Researcher: The target is a NUDIX hydrolase from Streptomyces, with this sequence: MGGQYIRFPVAVHLLLFSNDQILLTRRYNTGYCDGLYGVVAGHLEGQEDITRATCREAAEEIGVSIFPSELSLVGVMHRLSDEERIEFFLTGQSWRGKITNNEPTKCDDVRWFNVRSLPHETIPYIRRAITLTINRELPQLWFEEPDFARPRT

The starting design is a 90-residue minibinder: MRRLSREERREARREFRERLREARENGGSARDVVEELLDELDDENEAAGRAFRSAFKQFKENNNVDDEDLEEVLEEFAYLIFIILKRARR

Computed backbone of the complex, before any changes:
Amino acid sequence: MGGQYIRFPVAVHLLLFSNDQILLTRRYNTGYCDGLYGVVAGHLEGQEDITRATCREAAEEIGVSIFPSELSLVGVMHRLSDEERIEFFLTGQSWRGKITNNEPTKCDDVRWFNVRSLPHETIPYIRRAITLTINRELPQLWFEEPDFARPRT
Amino acid sequence: MRRLSREERREARREFRERLREARENGGSARDVVEELLDELDDENEAAGRAFRSAFKQFKENNNVDDEDLEEVLEEFAYLIFIILKRARR
Repeated sequence: MGGQYIRFPVAVHLLLFSNDQILLTRRYNTGYCDGLYGVVAGHLEGQEDITRATCREAAEEIGVSIFPSELSLVGVMHRLSDEERIEFFLTGQSWRGKITNNEPTKCDDVRWFNVRSLPHETIPYIRRAITLTINRELPQLWFEEPDFARPRT
Repeated sequence: MRRLSREERREARREFRERLREARENGGSARDVVEELLDELDDENEAAGRAFRSAFKQFKENNNVDDEDLEEVLEEFAYLIFIILKRARR
């Protein structure tokens, strides 16, 4: 395999708003945070940048078209849990097409929620990202993943 | 991949502040430090370098951030990239 340097994934997340609602997607049969709500998300591919990657993931996962100019960066998370990752969060309020669940084998609910009453089953760093966005906490651009609650045994 | 210890983080913060101070003494700014660190990041993780460059471009084009706030935002970008590189190199 490659050399001695460290490689880590880079991912994007879409915080899609409609008025005071945010679109959440519940993870299903993925092996990570299953049963919890997240957002449209995925890894960078090929030579795309974070904006293009977010547009691609929206088309793939929920079947809508978003222009790159309709997205704004709202945060970056340095994830240091079991695997180092860099997670970018982009917000948008405009799209074309009807929102559909295009990945039903990995997502079992796609639904709007009021930003001030998110489900209990929201992934903690997603809840954090939404909170930072709606409270307009600038100029902070990055955060480390908050303590991730694990089921008690 | 392991996290930096508290001592390693403290040392990294001192090194970053020194790097930023030196850039400012030579007439530069946090923007110059970001660009240097992005060049280094490209060598370690091209996808991350591309992602941060896109983020950097977007903040430079943000009409709602005044010049002072832009400098602070760029300091945050620079420090994050610096920490990522520090972890990658130990």

Where does it sit?

Modeller: Its third and fourth helices lie across the target's strands and adjoining loops. All structures and outcomes here are computed, so experiments might show something different.

Researcher: The start is our first reference. Binder Ala48 touches target Phe8, Phe59 meets Leu73 and Leu141, Glu76 grazes the Leu141 region, and Ala88 meets Ile6. Rate arginine, tryptophan, histidine and leucine in their respective places as positive, negative or null for affinity.

Modeller: Strongly negative, by prediction. No reliable pose emerges, so no single replacement can be blamed.

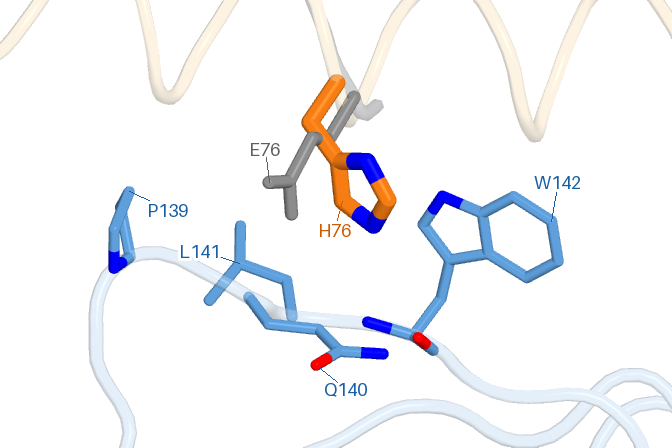
Histidine in place of Glu76, overlaid on the reference pose near target Pro139 to Trp142, with the old side chain gray, the new orange and target residues blue. Here and below, any dashes link polar atoms that lie close in one sampled model; the description keeps to bonds found in a majority of the models.

Researcher: Binder Ile84, in helix four, rests against target Phe8, His78 and Ile86. Does leucine in its place strengthen binding?

Modeller: No, predicted binding gets far weaker. The different branching may matter, but the pose is too uncertain to tell.

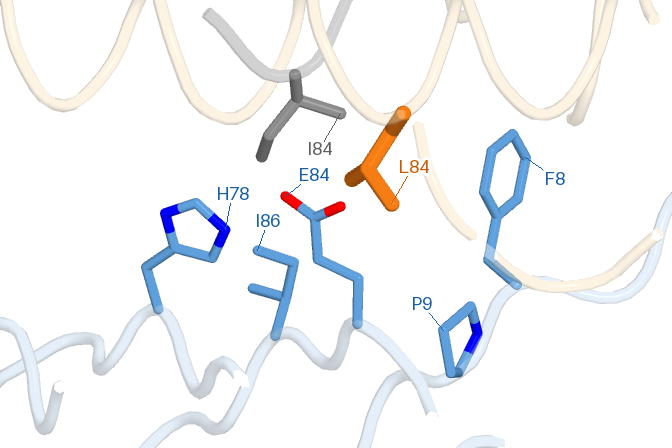
Leucine in place of Ile84, near target Phe8, His78 and Ile86.

Researcher: On that helix, Leu80 touches target Val76, His78 and Trp142. Suppose phenylalanine took its place. Would the binder be poorer?

Modeller: No, it is predicted to be better, and becomes the reference. The ring keeps those contacts and adds target Met77 and Phe143, probably covering the strands more fully.

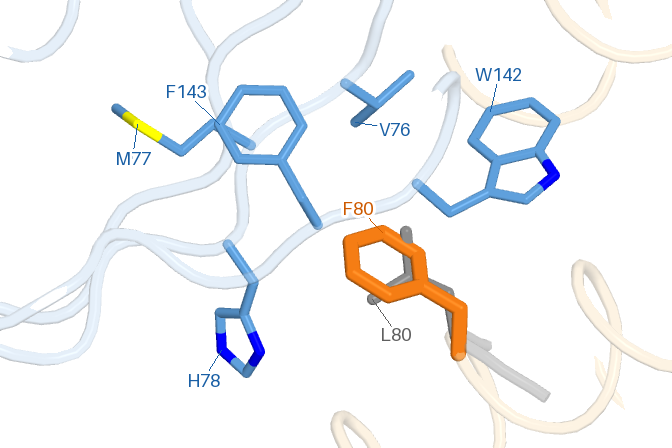
Phenylalanine in place of binder Leu80, near target Val76, Met77, His78, Trp142 and Phe143.

Researcher: Binder Phe52, in helix three, lies against target Val76, Ile86 and Phe88. How would leucine in its place change engagement?

Modeller: It greatly weakens modelled engagement. Leucine reaches only Phe88, while binder Ser54 loses target Asp49 and binder Phe80 loses Trp142. The smaller side chain may underfill a hydrophobic patch this reference depends on.

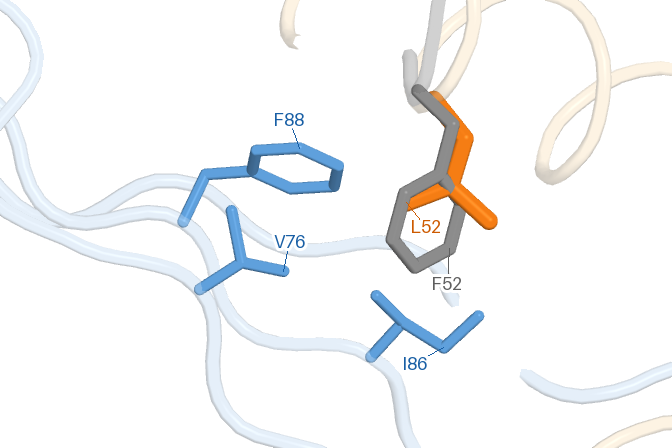
Leucine in place of Phe52, near target Val76, Ile86 and Phe88.

Researcher: Binder loop residue Arg3 touches target Leu80. Rate leucine in place of Arg3, together with isoleucine in place of Phe52 on that hydrophobic patch.

Modeller: Strongly negative, the prediction says. Without a dependable pose, contacts cannot explain it.

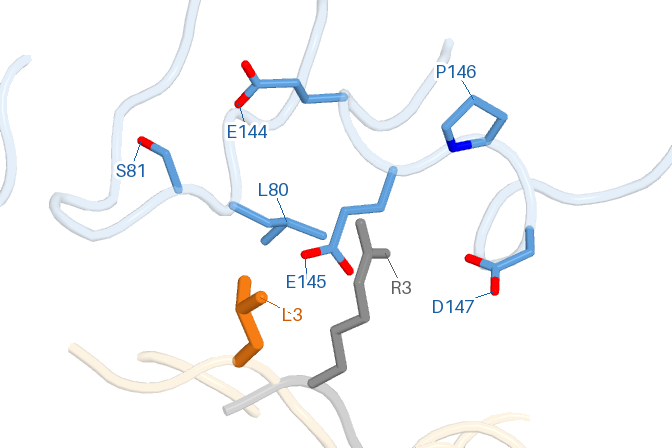
Leucine in place of Arg3, near target Leu80 and Glu144 to Asp147.

Researcher: Binder Asp43 and Glu76 lack steady contacts, Glu44 grazes target Gly2 and Gly3, and Phe80 spans the strands around target His78 and Trp142. Do glycine in place of Asp43, methionine in place of Glu44, tyrosine in place of Glu76 and isoleucine in place of Phe80 strengthen binding?

Modeller: No, computed binding gets much weaker. Met44 gains target Gln4 and Ile6, including a backbone hydrogen bond, and Gly43 and Tyr76 find no steady partner. Ile80 keeps only target Phe143, so losing the ring is a plausible cause, though not isolated.

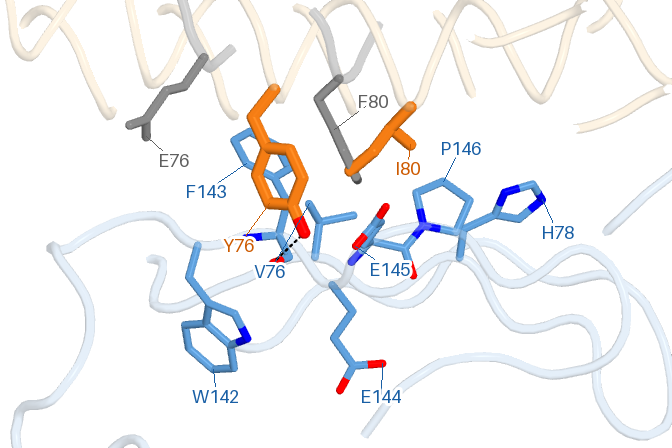
Isoleucine in place of Phe80 and tyrosine in place of Glu76, near target Val76, His78, Trp142 and Phe143.

Researcher: Suppose only arginine in place of the unengaged Glu76 were present. Would the binder be poorer?

Modeller: No, it is predicted to be about as good. Arginine merely brushes target Leu138 and Gln140, probably too little to matter. The reference stands.

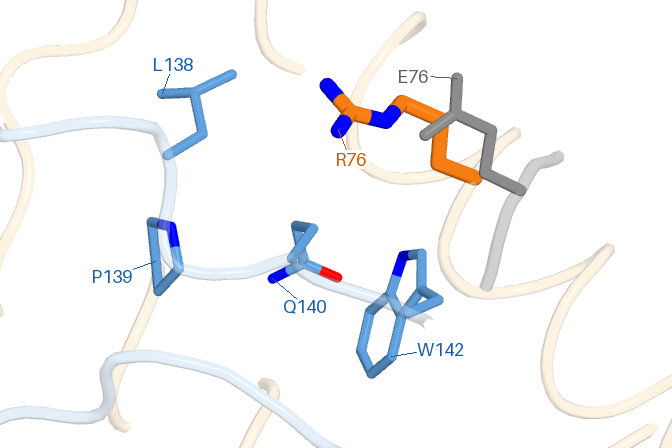
Arginine in place of Glu76, near target Leu138 and Gln140.

Researcher: Binder Ala47, in helix three, grazes target Val10 and Leu44, and Ile84 still meets target Phe8, His78 and Ile86. How would glutamine in place of Ala47 and leucine in place of Ile84 change engagement?

Modeller: They strengthen predicted engagement, and both carry forward. Gln47 settles against Val10 and Leu44 and hydrogen-bonds to the Leu44 backbone, while Leu84 keeps His78 and Ile86. Leucine alone fares badly in the starting design, so its effect seems to depend on its surroundings, perhaps binder Gln47 or Phe80.

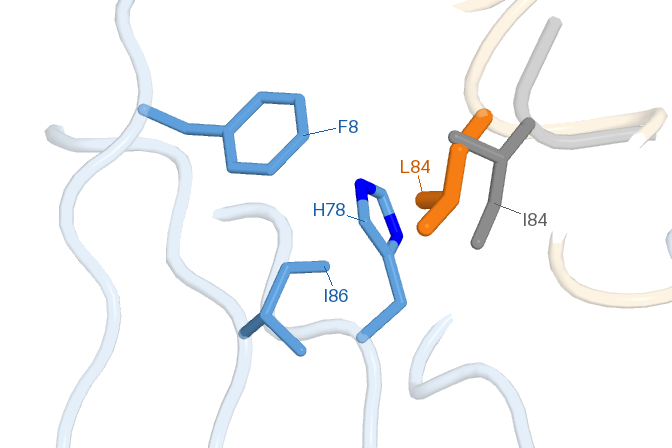
Leucine in place of Ile84, near target Phe8, His78 and Ile86.

Researcher: Binder Gln58, in helix three, hydrogen-bonds to the backbone of target Leu71 and Leu73. Rate methionine in its place.

Modeller: Positive for predicted affinity, giving a new reference. Methionine nestles among target Ile50, Thr51, Leu71, Ser72, Leu73 and Leu90. Burying a flexible, nonpolar chain there apparently outweighs losing the hydrogen bonds, along with salt bridges from binder Arg3 and Arg9.

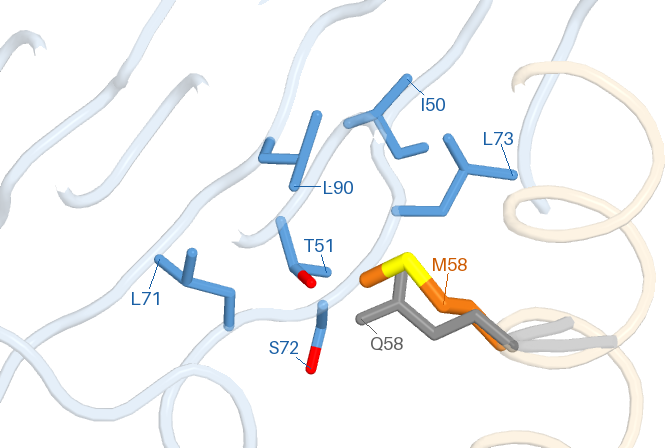
Methionine in place of Gln58, near target Ile50, Thr51, Leu71, Leu73 and Leu90.

Researcher: Binder Met1 grazes target Leu80 and Glu84, and binder Leu41 has no steady partner. Binder Glu76 brushes target Leu141, on which Phe77 rests. Do proline in place of Met1, phenylalanine in place of Leu41, methionine in place of Glu76 and leucine in place of Phe77 strengthen binding?

Modeller: Yes, modelled binding strengthens, and all four join the reference. Pro1 sits against target Leu80 and Glu84, Phe41 stays unengaged, Met76 remains peripheral and Leu77 keeps Leu141. The binder loop carrying Asp42 and Asn45 also gains contacts with target Tyr5 to Arg7, though binder Ala55 loses its packing. Closer loop contact may help, but no replacement earns individual credit.

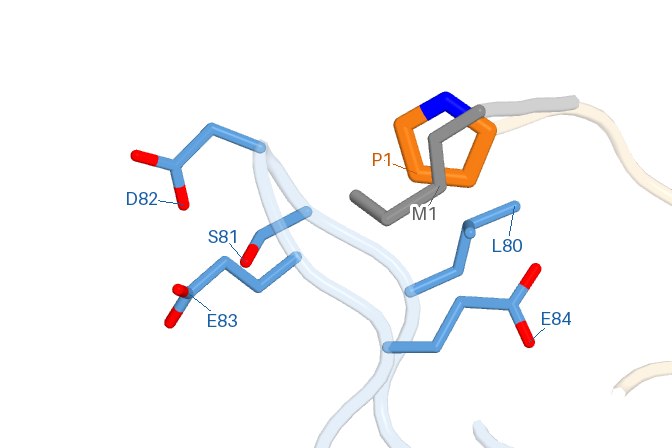
Proline in place of binder Met1, near target Leu80 to Glu84.

Researcher: Binder Phe52 covers its hydrophobic patch, Ile83 touches target Phe143, Arg87 hydrogen-bonds to target His78 and salt-bridges to Glu84, and Arg89 touches target Tyr5. Suppose leucine, valine, asparagine and tryptophan took their respective places. Would the binder be poorer?

Modeller: Yes, poorer in the prediction. Leu52 keeps only target Phe88, Val83 retains Phe143, and Trp89 adds target Gly2 and Gly3. The short, neutral Asn87 loses both polar links, which may contribute to the decline.

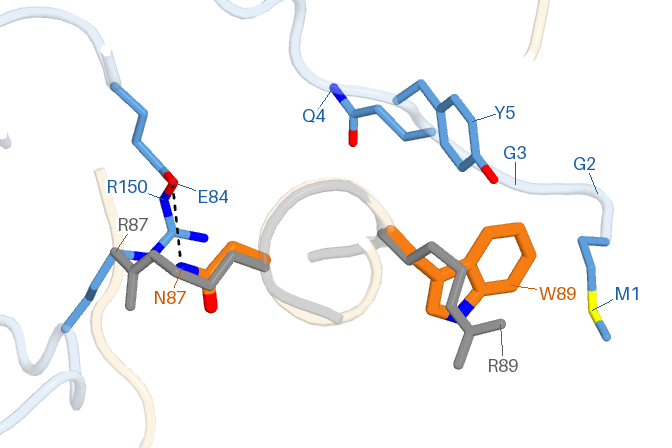
Asparagine in place of Arg87 and tryptophan in place of Arg89, near target Gly2, Gly3, Tyr5 and Glu84.

Researcher: How would valine in place of Ile83 alone, against target Phe143, change engagement?

Modeller: It leaves predicted engagement about unchanged and is not kept. Valine still reaches Phe143, so the extra carbon seems dispensable.

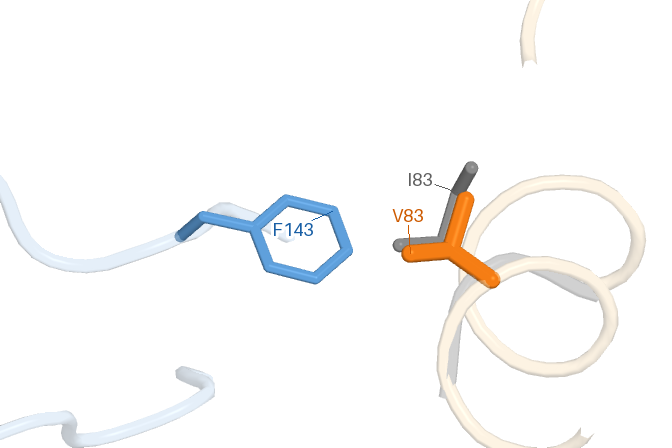
Valine in place of Ile83, beside target Phe143.

Researcher: Binder Phe80 covers target Val76 to His78 and Leu141 to Phe143, while Arg87 holds target His78 and Glu84. Rate tyrosine in place of Phe80 with leucine in place of Arg87.

Modeller: Negative, as computed. Tyr80 hydrogen-bonds to His78 but loses target Met77 and Trp142. Leu87 moves to target Phe8, abandoning the salt bridge, although binder Arg2 picks up Glu84. Either the added hydroxyl or the lost charge could be responsible.

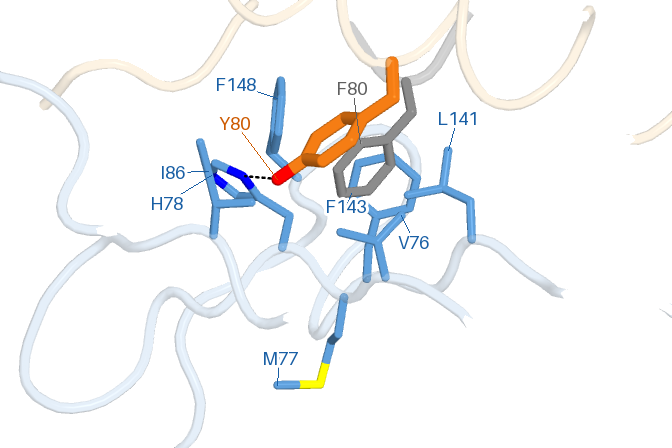
Tyrosine in place of Phe80, near target Val76, His78, Leu141 and Phe143.

Researcher: In this reference, Phe52 still touches target Val76, Ile86 and Phe88. Does leucine in its place, alone, strengthen binding?

Modeller: No, predicted binding stays about the same, and phenylalanine remains. Leucine again keeps only Phe88, so its contacts don't explain why the earlier penalty disappears. Perhaps the interface now has enough support elsewhere.

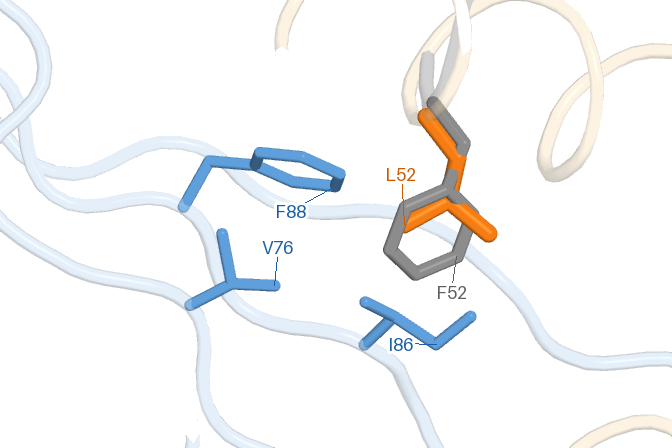
Leucine in place of Phe52, near target Val76, Ile86 and Phe88.

Researcher: Binder Arg9, in helix one, now has no lasting target contact. Suppose tyrosine took its place. Would the binder be poorer?

Modeller: No, it is expected to be about as good. Tyrosine finds no partner either, which is probably why. The reference stays.

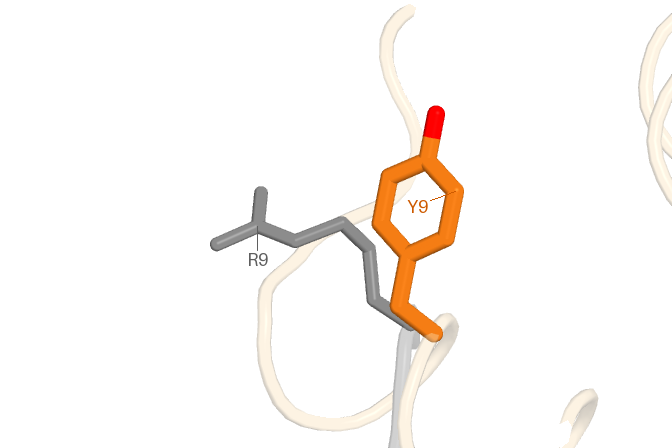
Tyrosine in place of Arg9, with no target residue close enough to draw.

Researcher: Binder loop residue Asn45 hydrogen-bonds to the backbone of target Ile6 and Phe8 and touches Arg7. How would alanine in its place change engagement?

Modeller: Modelled engagement is essentially unchanged, and asparagine stays. Alanine keeps Arg7 but loses those bonds. A new one from binder Gln47 to the target Val10 backbone may compensate.

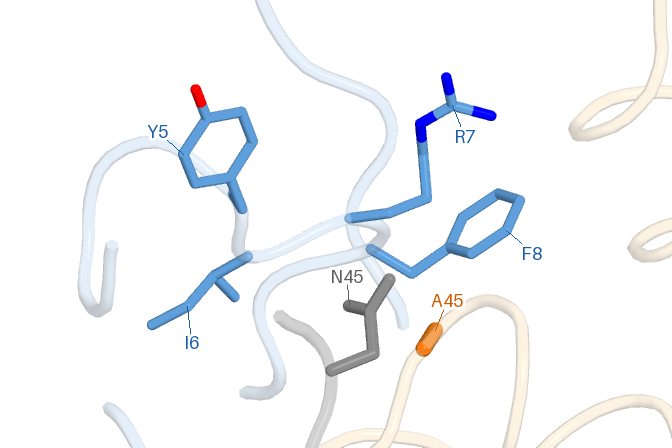
Alanine in place of Asn45, near target Tyr5 to Phe8.

Researcher: Binder Pro1 touches target Leu80 and Glu84, and Phe52 its usual patch. Met58 meets target Ile50, Thr51, Ser72 and Leu73, and Phe59 meets target Leu73 and Pro139. Rate methionine in place of Pro1, leucine in place of Phe52, tyrosine in place of Met58 and valine in place of Phe59.

Modeller: Negative for predicted affinity. Met1 spreads along target Leu80 to Glu84, but Leu52 keeps only Phe88, Tyr58 trades Ile50 and Thr51 for Pro139, and Val59 loses Leu73. Helix three probably fits less snugly, though the replacements cannot be separated.

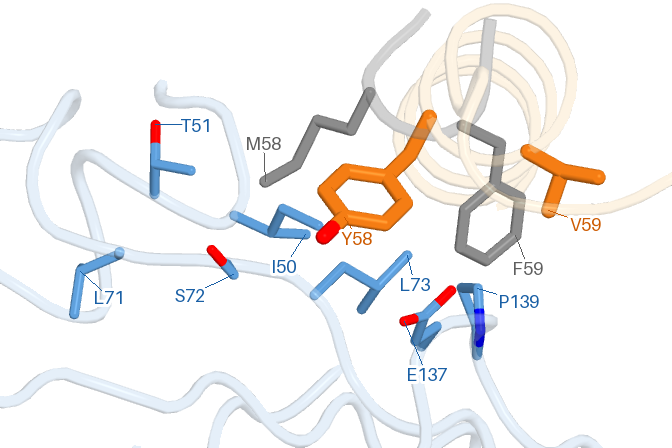
Tyrosine in place of Met58 and valine in place of Phe59, near target Ile50, Thr51, Leu73 and Pro139.

Researcher: Which design is best overall?

Modeller: The one carrying Pro1, Phe41, Gln47, Met58, Met76, Leu77, Phe80 and Leu84. It is predicted to bind far better than the start, with a confidently modelled interface: PRRLSREERREARREFRERLREARENGGSARDVVEELLDEFDDENEQAGRAFRSAFKMFKENNNVDDEDLEEVLEMLAYFIFILLKRARR

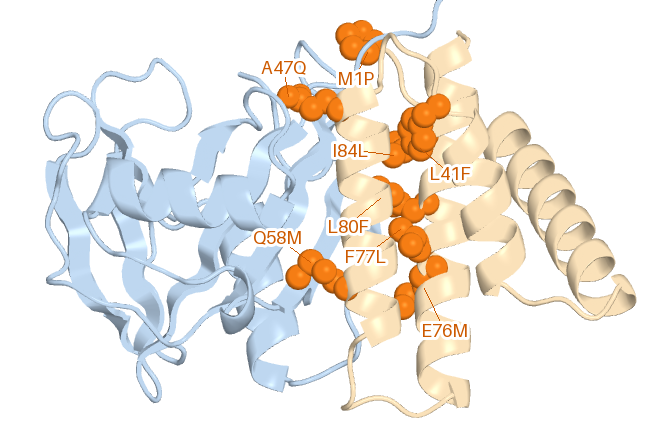
The final complex, with the target pale blue, the binder pale orange and side chains that differ from the start as orange spheres.

Researcher: What does this target want from a binder?

Modeller: The predictions favor broad hydrophobic coverage of its strands. The clearest gains are phenylalanine at binder position 80, spanning target Val76 to His78 and Leu141 to Phe143, and methionine at 58, between target Ile50 and Leu73. Phenylalanine is the safer choice at 52, since leucine there, as at 84, depends on context.

Around that core, they favor designs with binder Gln47 bonding to the target Leu44 backbone and Arg87 pairing with target Glu84, although neither is tested alone. Binder positions 9, 45, 76 and 83 tolerate the single replacements tried. On the evidence of combined replacements, avoid a smaller or more polar side chain at 80, losing arginine at 87, and pairing a bulky ring at 58 with a small residue at 59.